The binding site on this FHA domain-containing protein poses a mixed chemical problem. Hydrophobic side chains lie among acidic and hydroxyl groups on a surface made largely of strands and loops, so a binder has to cover nonpolar patches without leaving buried polar groups unpaired. All structures and binding effects described here are predicted by computation, not measured in a laboratory.

Target sequence: MTSEPRQRQTSLLGKPAAEIPEPNLHPSLTNPHLEPAPRYLLLQFGGPGKTVTTLSFEVKEKTLVGRSDVVANFMPDLDLTPFGGQIAGVSRKHANIIKREDGLYIEDLGSTNGSSLNQTPIEPDQLYPLRDGDEIELGRLKIVMRFVNDPR

Starting 78-residue minibinder: QEAYEFFEKFMKAFLEKFRKDFSEEERKEYKKAFREYYEEYYKKQKYHIEFNPDYDYTGYFEDMKEVLKKYIEVKKKQ

The two are predicted to dock like this:
Amino acid sequence: MTSEPRQRQTSLLGKPAAEIPEPNLHPSLTNPHLEPAPRYLLLQFGGPGKTVTTLSFEVKEKTLVGRSDVVANFMPDLDLTPFGGQIAGVSRKHANIIKREDGLYIEDLGSTNGSSLNQTPIEPDQLYPLRDGDEIELGRLKIVMRFVNDPR
Amino acid sequence: QEAYEFFEKFMKAFLEKFRKDFSEEERKEYKKAFREYYEEYYKKQKYHIEFNPDYDYTGYFEDMKEVLKKYIEVKKKQ
């Protein structure tokens, strides 16, 4: 059940059936500005108006984002530990970044401290589209995401 | 190679940050642990990352100190 009340949901779900949402998508929104998934995702760590440190990686079909746990011998696909993930409250299995045919998505995996997209909390186990320049917050760790074709 | 260079520079800055906090023996122990952690967990990753000397890594150093402390404790119990 979405939190957005309406007979037709907020997006006028009476649009042609060809736009039927995927089962995992947040059903309250229709967003015509989906961007194609990039070849590389550049993550920028740091505050507004400050020097940033960056990491980029080639986008795969599914990327598990979290922090490592040496006691459990656990390592996610994208480990935020070197970027303060533990003190920021990032879960070991915090979120997935998922590439689909129509773009790139984020899904919170029921993390302890939750996730936000552009300062708006996101629901766990729901896919939210990502765009170039979006800011995600995993626990208290803020990351600006840039869509790039060169890993620089 | 890029990730290796980042981690070596990060490690050197980490050890310098805690220079007055570590005994000679602790510094050697943390250096060894840092390199083992990299080999076990990060060597296989396909990250593109560069060390930025103008960035303030202090919070990341504190986080990594706790991670490495746990790593050392786990290895001693094995």
């Amino acid at each position: 059940m979405t939190s957005e009340p309406r007979q037709r949901q907020t997006s006028l779900l009476g649009k042609p059936a060809a736009e039927i949402p995927e089962p995992n998508l947040h059903p309250s929104l229709t967003n015509p500005h989906l961007e194609p998934a990039p070849r590389y995702l550049l993550l920028q760590f740091g505050g507004p108006g400050k020097t940033v440190t960056t990491l980029s990686f080639e986008v795969k079909e599914k990327t598990l984002v979290g922090r490592s746990d040496v006691v459990a011998n656990f390592m996610p696909d994208l480990d935020l530990t070197p970027f303060g993930g533990q003190i920021a409250g990032v879960s070991r299995k915090h979120a997935n970044i998922i590439k689909r045919e129509d773009g790139l998505y984020i899904e919170d995996l029921g993390s302890t401290n939750g996730s936000s997209l552009n300062q708006t909390p996101i629901e766990p186990d729901q896919l939210y589209p990502l765009r170039d320049g979006d800011e995600i917050e995993l626990g208290r760790l803020k990351i600006v995401m840039r869509f790039v074709n060169d890993p620089r | 190679q890029e990730a290796y260079e980042f981690f070596e520079k990060f490690m050197k800055a980490f050890l310098e940050k805690f220079r007055k906090d570590f005994s000679e023996e602790e510094r050697k122990e943390y250096k060894k642990a840092f390199r083992e952690y990299y080999e076990e967990y990060y060597k296989k990753q396909k990250y593109h990352i560069e060390f930025n000397p103008d960035y303030d890594y202090t919070g990341y150093f504190e986080d990594m100190k706790e991670v490495l402390k746990k790593y050392i404790e786990v290895k001693k119990k094995q």

The starting binder meets the target through helices 2 and 3 and the loop between them. Each mutant is made from, and compared with, the best binder so far, called the baseline.

## Mutant 1

With glutamate 40 to lysine, glycine 59 to isoleucine and valine 67 to leucine in place, the binder is predicted to roughly match the baseline. Ile59 gains contact with target Ile87, Leu67 reaches target Val70 as well as Thr81, and Lys40 stays peripheral. The added packing brings no clear benefit, and the starting design is retained.

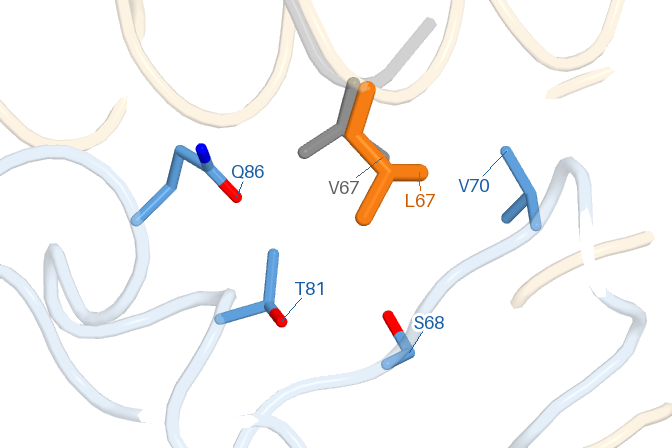
Valine 67 (old side chain, gray) to leucine (new, orange), with target Ser68, Val70, Thr81 and Gln86 in blue. Throughout, dashed lines are the polar contacts of just the one model drawn; the description keeps to bonds found in a majority of the models.

## Mutant 2

Binding is evaluated for glutamine 45 to asparagine and aspartate 63 to serine, which together are predicted to help. Asn45 gives up packing against target Met75, while Ser63 loses the aspartate's hydrogen bonds to the target backbone at Gly85, Gln86 and Ile87. Elsewhere, binder Tyr37 gains packing against target Ser68 and Met75, and binder Tyr38 takes over its hydrogen bond to that serine. The local losses do not explain the gain, though the shifted helix 2 contacts may. This mutant becomes the baseline.

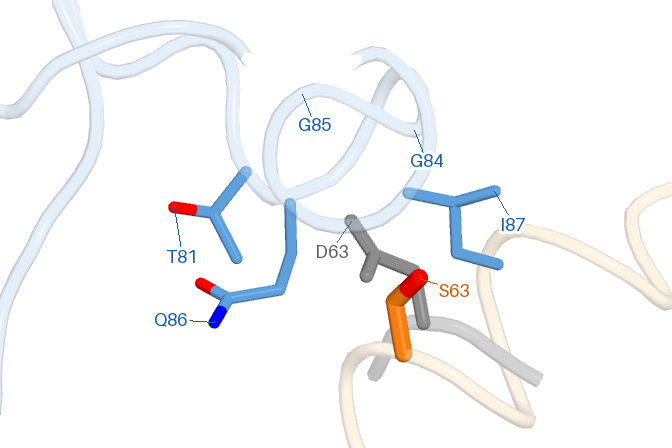
Aspartate 63 to serine, with target Gly84, Gly85, Gln86 and Ile87.

## Mutant 3

Judged against the baseline, the mutant with glutamate 40 to lysine and tyrosine 47 to valine has a far looser predicted hold, and no reliable bound structure emerges. In the baseline, the loop residue Tyr47 lies against target Leu55, Phe57 and Leu78 and hydrogen-bonds to the backbone of target Asp77. Valine lacks both the reach and the hydroxyl, making it the likelier cause, since Lys40 is tolerated in mutant 1.

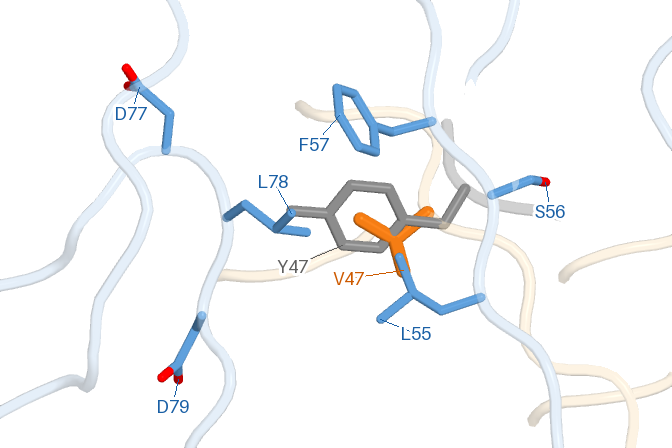
Tyrosine 47 to valine, with target Leu55, Phe57, Asp77 and Leu78.

## Mutant 4

Applied to the baseline, tyrosine 37 to tryptophan and asparagine 52 to isoleucine strongly disfavor predicted binding, leaving the binder's placement uncertain. Tyr37, on helix 2, normally rests against target Ser68, Val70 and Met75 and hydrogen-bonds to nearby backbone, whereas Asn52 only grazes target Thr51 and Val52. An indole may fit the tyrosine's site poorly, but the two effects cannot be separated.

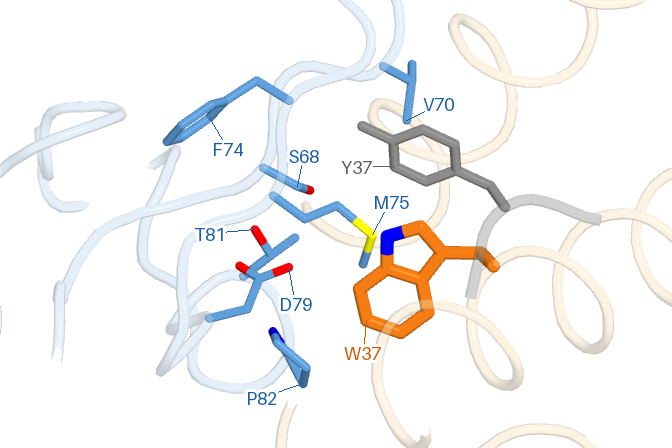
Tyrosine 37 to tryptophan, with target Ser68, Val70, Phe74 and Met75.

## Mutant 5

With glutamine 1 to serine and tyrosine 41 to tryptophan in place, the binder is predicted to outperform the baseline by a wide margin. On helix 2, Trp41 keeps the tyrosine's contacts with target Met75 and Asp79 and extends to Leu55, Pro82 and Phe83, though a hydrogen bond to the target Asp77 backbone is lost. Binder Tyr37 also gains hydrogen bonds to target Ser68 and Asp79. Position 1 makes no lasting contact, so the larger ring's coverage of nonpolar surface probably accounts for the gain. Both substitutions are carried forward.

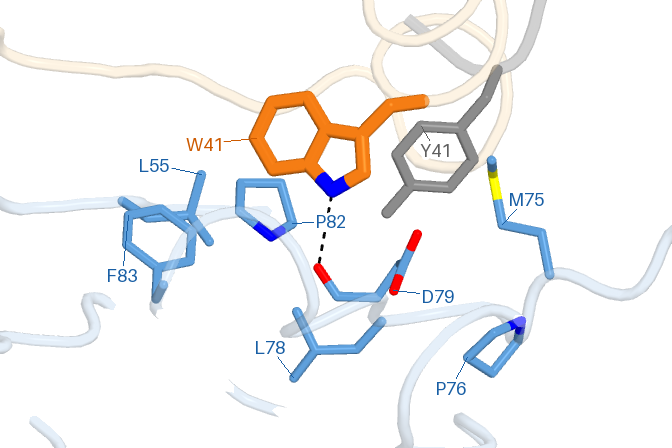
Tyrosine 41 to tryptophan, with target Leu55, Met75, Asp79, Pro82 and Phe83.

## Mutant 6

Binding is evaluated for tyrosine 37 to phenylalanine and lysine 44 to leucine, which together are predicted to hurt. Phe37 preserves the ring packing but cannot hydrogen-bond to target Ser68 and Asp79. Leu44, on helix 2, still touches target Met75 but loses the lysine's hydrogen bond to its backbone, along with contacts to target Pro76 and Asp77. Either polar loss could contribute.

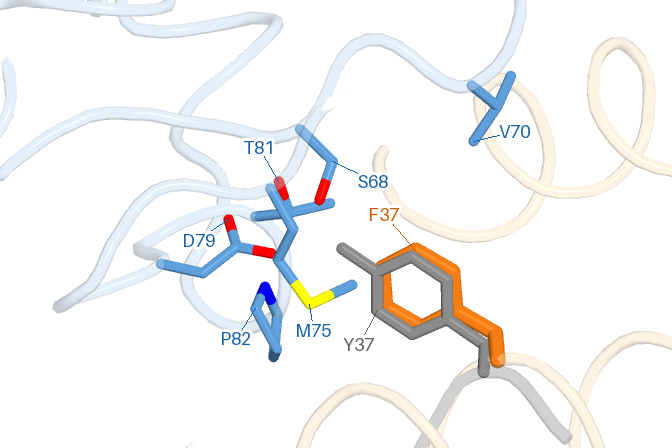
Tyrosine 37 to phenylalanine, with target Ser68, Val70, Met75 and Asp79.

## Mutant 7

Against the baseline, the mutant with tyrosine 47 to valine, glutamate 50 to proline and lysine 75 to leucine has a much looser computed hold, with no dependable complex. Valine removes the ring that meets target Leu55 and Leu78, and proline may disrupt the backbone hydrogen bond from position 50 to target Thr54. Binder Lys75 has no stable contact to lose. Val47, shared with mutant 3, is again suspect.

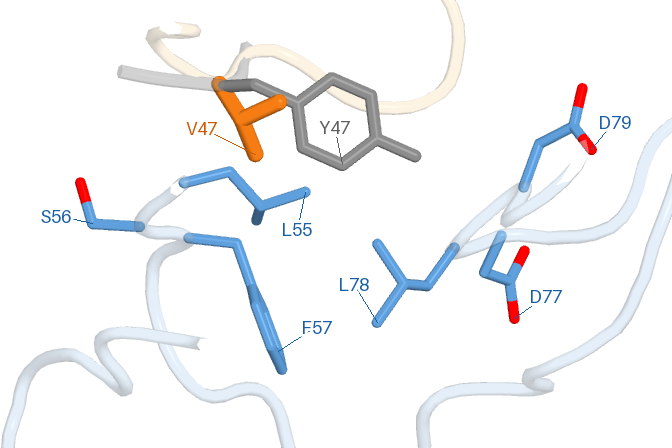
Tyrosine 47 to valine, with target Leu55, Asp77, Leu78 and Asp79.

## Mutant 8

Applied to the baseline, tyrosine 37 to asparagine, histidine 48 to tyrosine and glutamate 50 to aspartate heavily disfavor modelled binding, and the binder cannot be placed reliably. In the baseline, His48 and Glu50 pair backbone to backbone with target Ser56 and Thr54, bonds that other side chains could in principle retain. Losing the Tyr37 ring is a plausible cause, though it is not isolated.

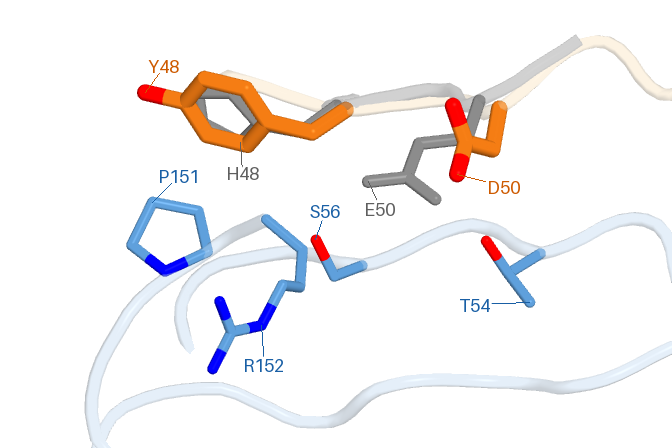
Histidine 48 to tyrosine and glutamate 50 to aspartate, with target Thr54, Ser56, Pro151 and Arg152.

## Mutant 9

With tyrosine 37 to glutamate and histidine 48 to methionine in place, the binder is predicted to fall far below the baseline, and its bound position is unresolved. Glutamate would remove aromatic packing and bring a negative charge near target Asp79, both probably unfavorable. Replacing His48, which rests against target Pro151, may add to the cost.

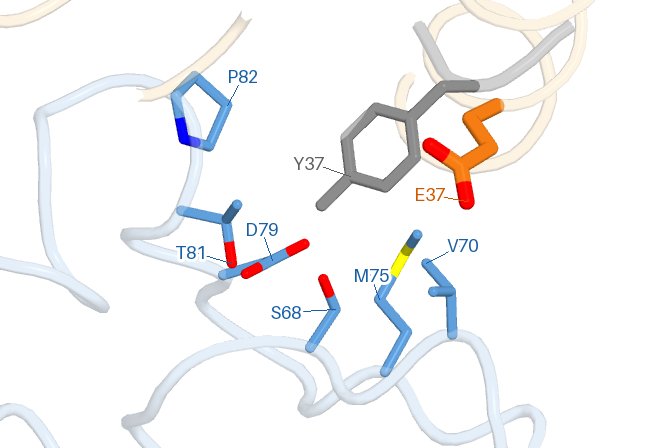
Tyrosine 37 to glutamate, overlaid on the baseline pose, with target Ser68, Val70, Met75 and Asp79.

## Mutant 10

Binding is evaluated for lysine 44 to arginine and valine 74 to isoleucine, which are predicted to hurt severely. Arg44 keeps the hydrogen bond to the target Met75 backbone but loses contact with target Pro76 and Asp77, while binder Trp41 leaves target Leu55. Ile74, on helix 3, touches target Val70 in addition to Val71. These modest changes do not fully explain so large a decline.

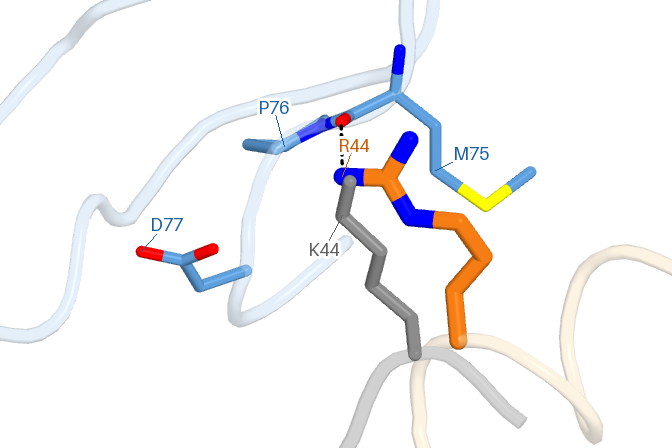
Lysine 44 to arginine, with target Met75, Pro76 and Asp77.

## Mutant 11

Judged against the baseline, the mutant with tyrosine 38 to phenylalanine and tyrosine 71 to valine has a predicted hold neither clearly firmer nor looser. Phe38 still meets target Pro82, and Val71 on binder helix 3 still meets target Val70. Nonpolar contact appears sufficient at both positions, but neither substitution is kept.

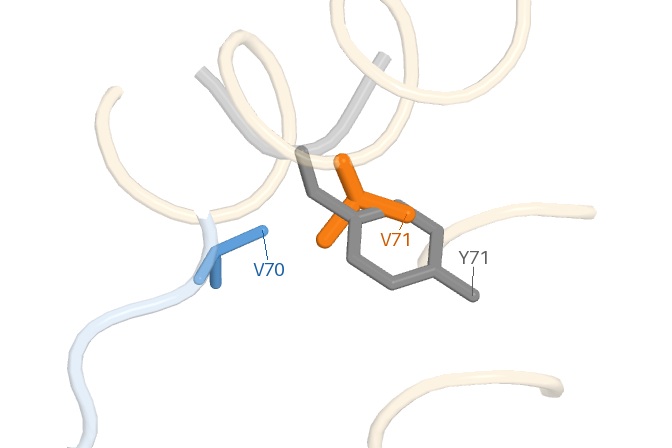
Tyrosine 71 to valine, with target Val70.

## Mutant 12

Applied to the baseline, lysine 44 to isoleucine and methionine 64 to serine strongly disfavor computed binding. Ile44 retains only packing against target Met75, and Ser64 loses the methionine's slight contact with target Thr81 and Pro82. As in mutants 6 and 10, position 44 separates from target Pro76 and Asp77, and binder Trp41 from target Leu55. The slender, flexible lysine may help seat this region, although it is never replaced alone.

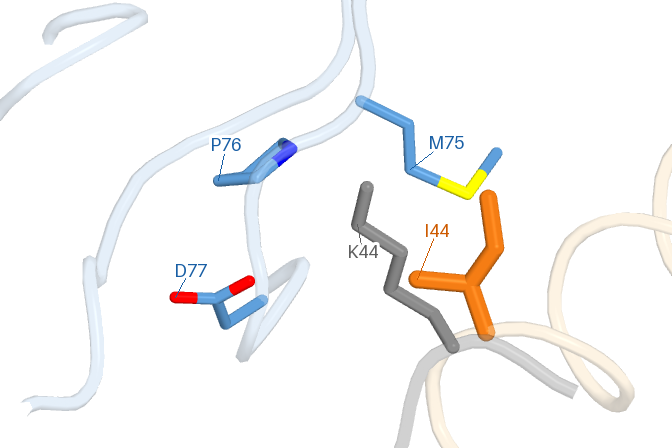
Lysine 44 to isoleucine, with target Met75, Pro76 and Asp77.

## Mutant 13

With glutamate 40 to leucine and asparagine 52 to proline in place, the binder is expected to greatly underperform the baseline. Leu40 remains marginal, Pro52 packs more closely against target Thr51, Val52 and Thr53, and binder Lys44 gains a salt bridge to target Asp77. However, binder Tyr37 loses packing against target Ser68 and Thr81, and binder Trp41 against target Met75. Proline's constrained backbone may distort the loop and displace neighboring contacts.

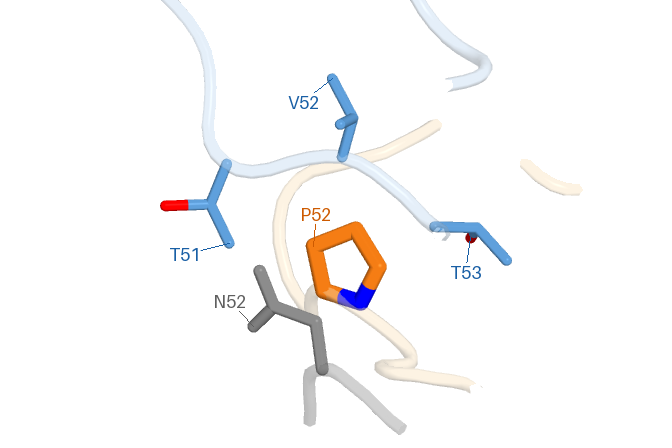
Asparagine 52 to proline, with target Thr51, Val52 and Thr53.

## Mutant 14

Binding is evaluated for glutamate 50 to proline, glycine 59 to isoleucine and tyrosine 60 to glycine, which together are predicted to help. On helix 3, Gly60 gives up the tyrosine's packing against target Phe83, while Ile59 covers target Phe83, Gly84 and Ile87. Binder helix 1 now joins the interface, its Phe6 meeting target Phe83 and its Phe7 and Phe10 meeting target Pro82.

Removing the bulky tyrosine plausibly admits these rings. The new nonpolar contacts seem to outweigh the backbone hydrogen bond to target Thr54 that Pro50 loses, as well as some packing lost by binder Tyr37 and Trp41. No substitution is isolated, and all three enter the baseline.

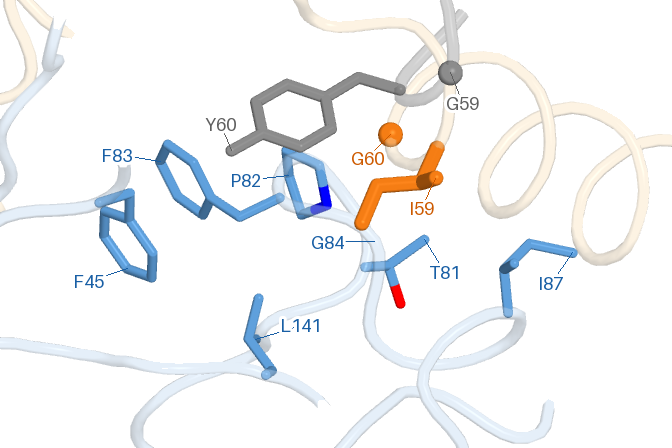
Tyrosine 60 to glycine and glycine 59 to isoleucine, with target Pro82, Phe83, Gly84 and Ile87.

## Mutant 15

Against the new baseline, the mutant with tyrosine 47 to valine, phenylalanine 51 to lysine and glutamate 66 to serine has a far looser predicted hold. Val47 reaches target Leu55 but loses Phe57, Leu78 and the hydrogen bond to the Asp77 backbone. Binder Tyr55 and Tyr57 also lose contacts. Positions 51 and 66 have little or no target contact, again implicating Val47, though Lys51 could unsettle the binder's loop.

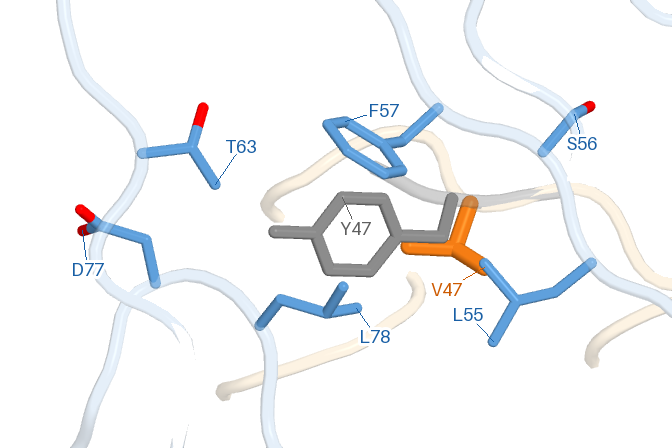
Tyrosine 47 to valine, with target Leu55, Phe57, Asp77 and Leu78.

## Mutant 16

Applied to the baseline, phenylalanine 7 to tyrosine and isoleucine 49 to lysine sharply disfavor predicted binding, yielding no trustworthy complex. The loop residue Ile49 normally sits against target Leu55 and Phe83, where burying a charge would probably be costly. A hydroxyl on the ring that meets target Pro82 may also interfere.

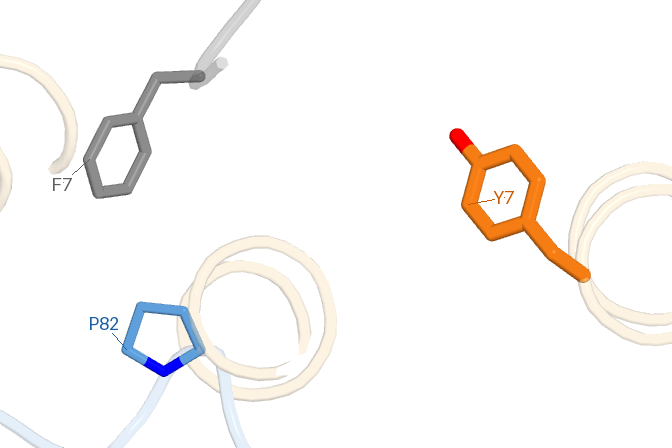
Phenylalanine 7 to tyrosine, overlaid on the baseline pose, with target Pro82.

## Mutant 17

With phenylalanine 10 to asparagine and aspartate 54 to threonine in place, the binder is predicted to fall far short of the baseline, without a well-defined bound arrangement. Asn10 replaces a ring that covers target Pro82 with a small polar group, whereas Asp54 only brushes target Thr51. The lost ring is the more direct explanation, but either substitution could disturb the binder's fold.

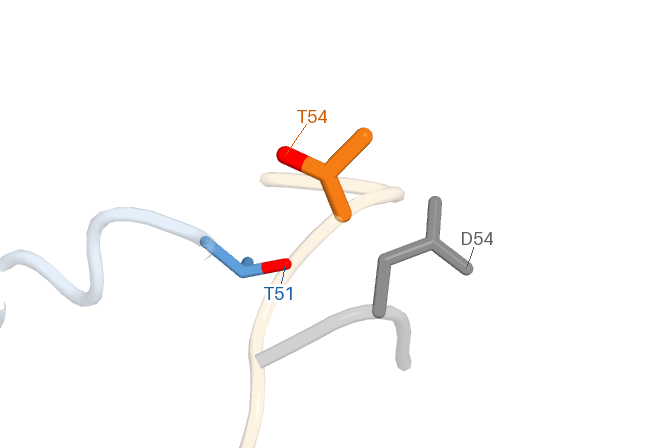
Aspartate 54 to threonine, with target Thr51.

## Mutant 18

Binding is evaluated for glutamate 40 to lysine and valine 67 to leucine, which are predicted neither to help nor to hurt appreciably. Lys40 only skims target Asn73 and Met75. Leu67 keeps target Thr81 and exchanges Gln86 for Ser68 and Val70, apparently an even trade. The baseline is unchanged.

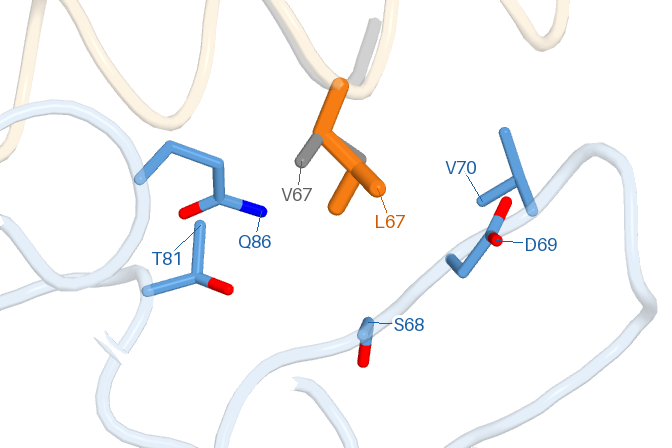
Valine 67 to leucine, with target Ser68, Val70, Thr81 and Gln86.

## Mutant 19

Judged against the baseline, the mutant with asparagine 52 to proline and valine 67 to leucine has a much looser modelled hold. Pro52 loses the asparagine's hydrogen bond to the target Val52 backbone. Further along the binder loop, Tyr55 leaves target Phe45 and Thr51, and Tyr57 loses its hydrogen bond to target Thr53. Leu67 makes the same contacts as in the neutral mutant 18, so proline is the probable cause, consistent with mutant 13.

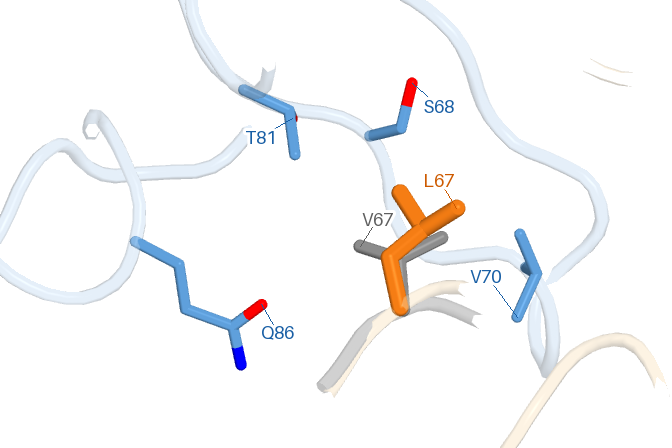
Valine 67 to leucine, with target Ser68, Val70, Thr81 and Gln86.

## Final design and site preferences

The best design is mutant 14, which is predicted to bind far better than the start, with a confidently modelled interface. It carries Ser1, Trp41, Asn45, Pro50, Ile59, Gly60 and Ser63.

Final sequence: SEAYEFFEKFMKAFLEKFRKDFSEEERKEYKKAFREYYEEWYKKNKYHIPFNPDYDYTIGFESMKEVLKKYIEVKKKQ

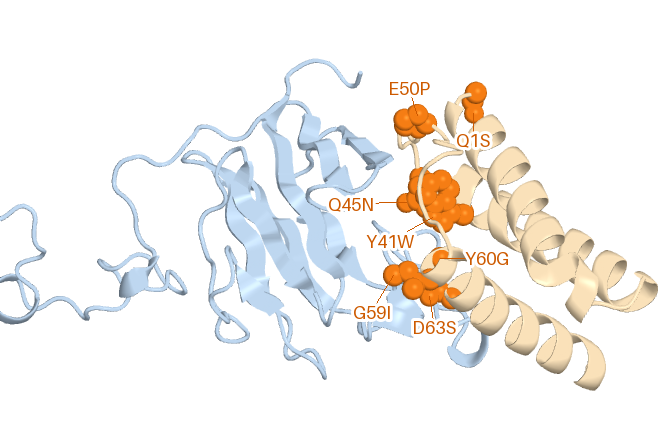
The final complex, with the target pale blue, the binder pale orange and side chains that differ from the start as orange spheres.

The predictions favor broad nonpolar coverage of target Pro82, Phe83 and Ile87, supplied by binder Phe6, Phe7, Phe10, Ile49 and Ile59, with glycine at 60 apparently leaving room. Nearby, binder Ser63 hydrogen-bonds to the target backbone in the final complex. Around target Met75 and Asp79, they favor aromatics capable of hydrogen bonding, namely binder Tyr37 and Trp41, with lysine retained at 44. In the binder loop, they favor Tyr47 against target Leu55, Phe57 and Leu78, together with hydrogen bonds from His48, Asn52 and Tyr57 to target Ser56, Val52 and Thr53, respectively.

Binder positions 38, 40, 67 and 71 tolerate some variation. Although always inferred from combined substitutions, the changes to avoid are valine at 47, proline at 52, replacement of Tyr37 or Lys44, and polar or charged side chains at 10 and 49.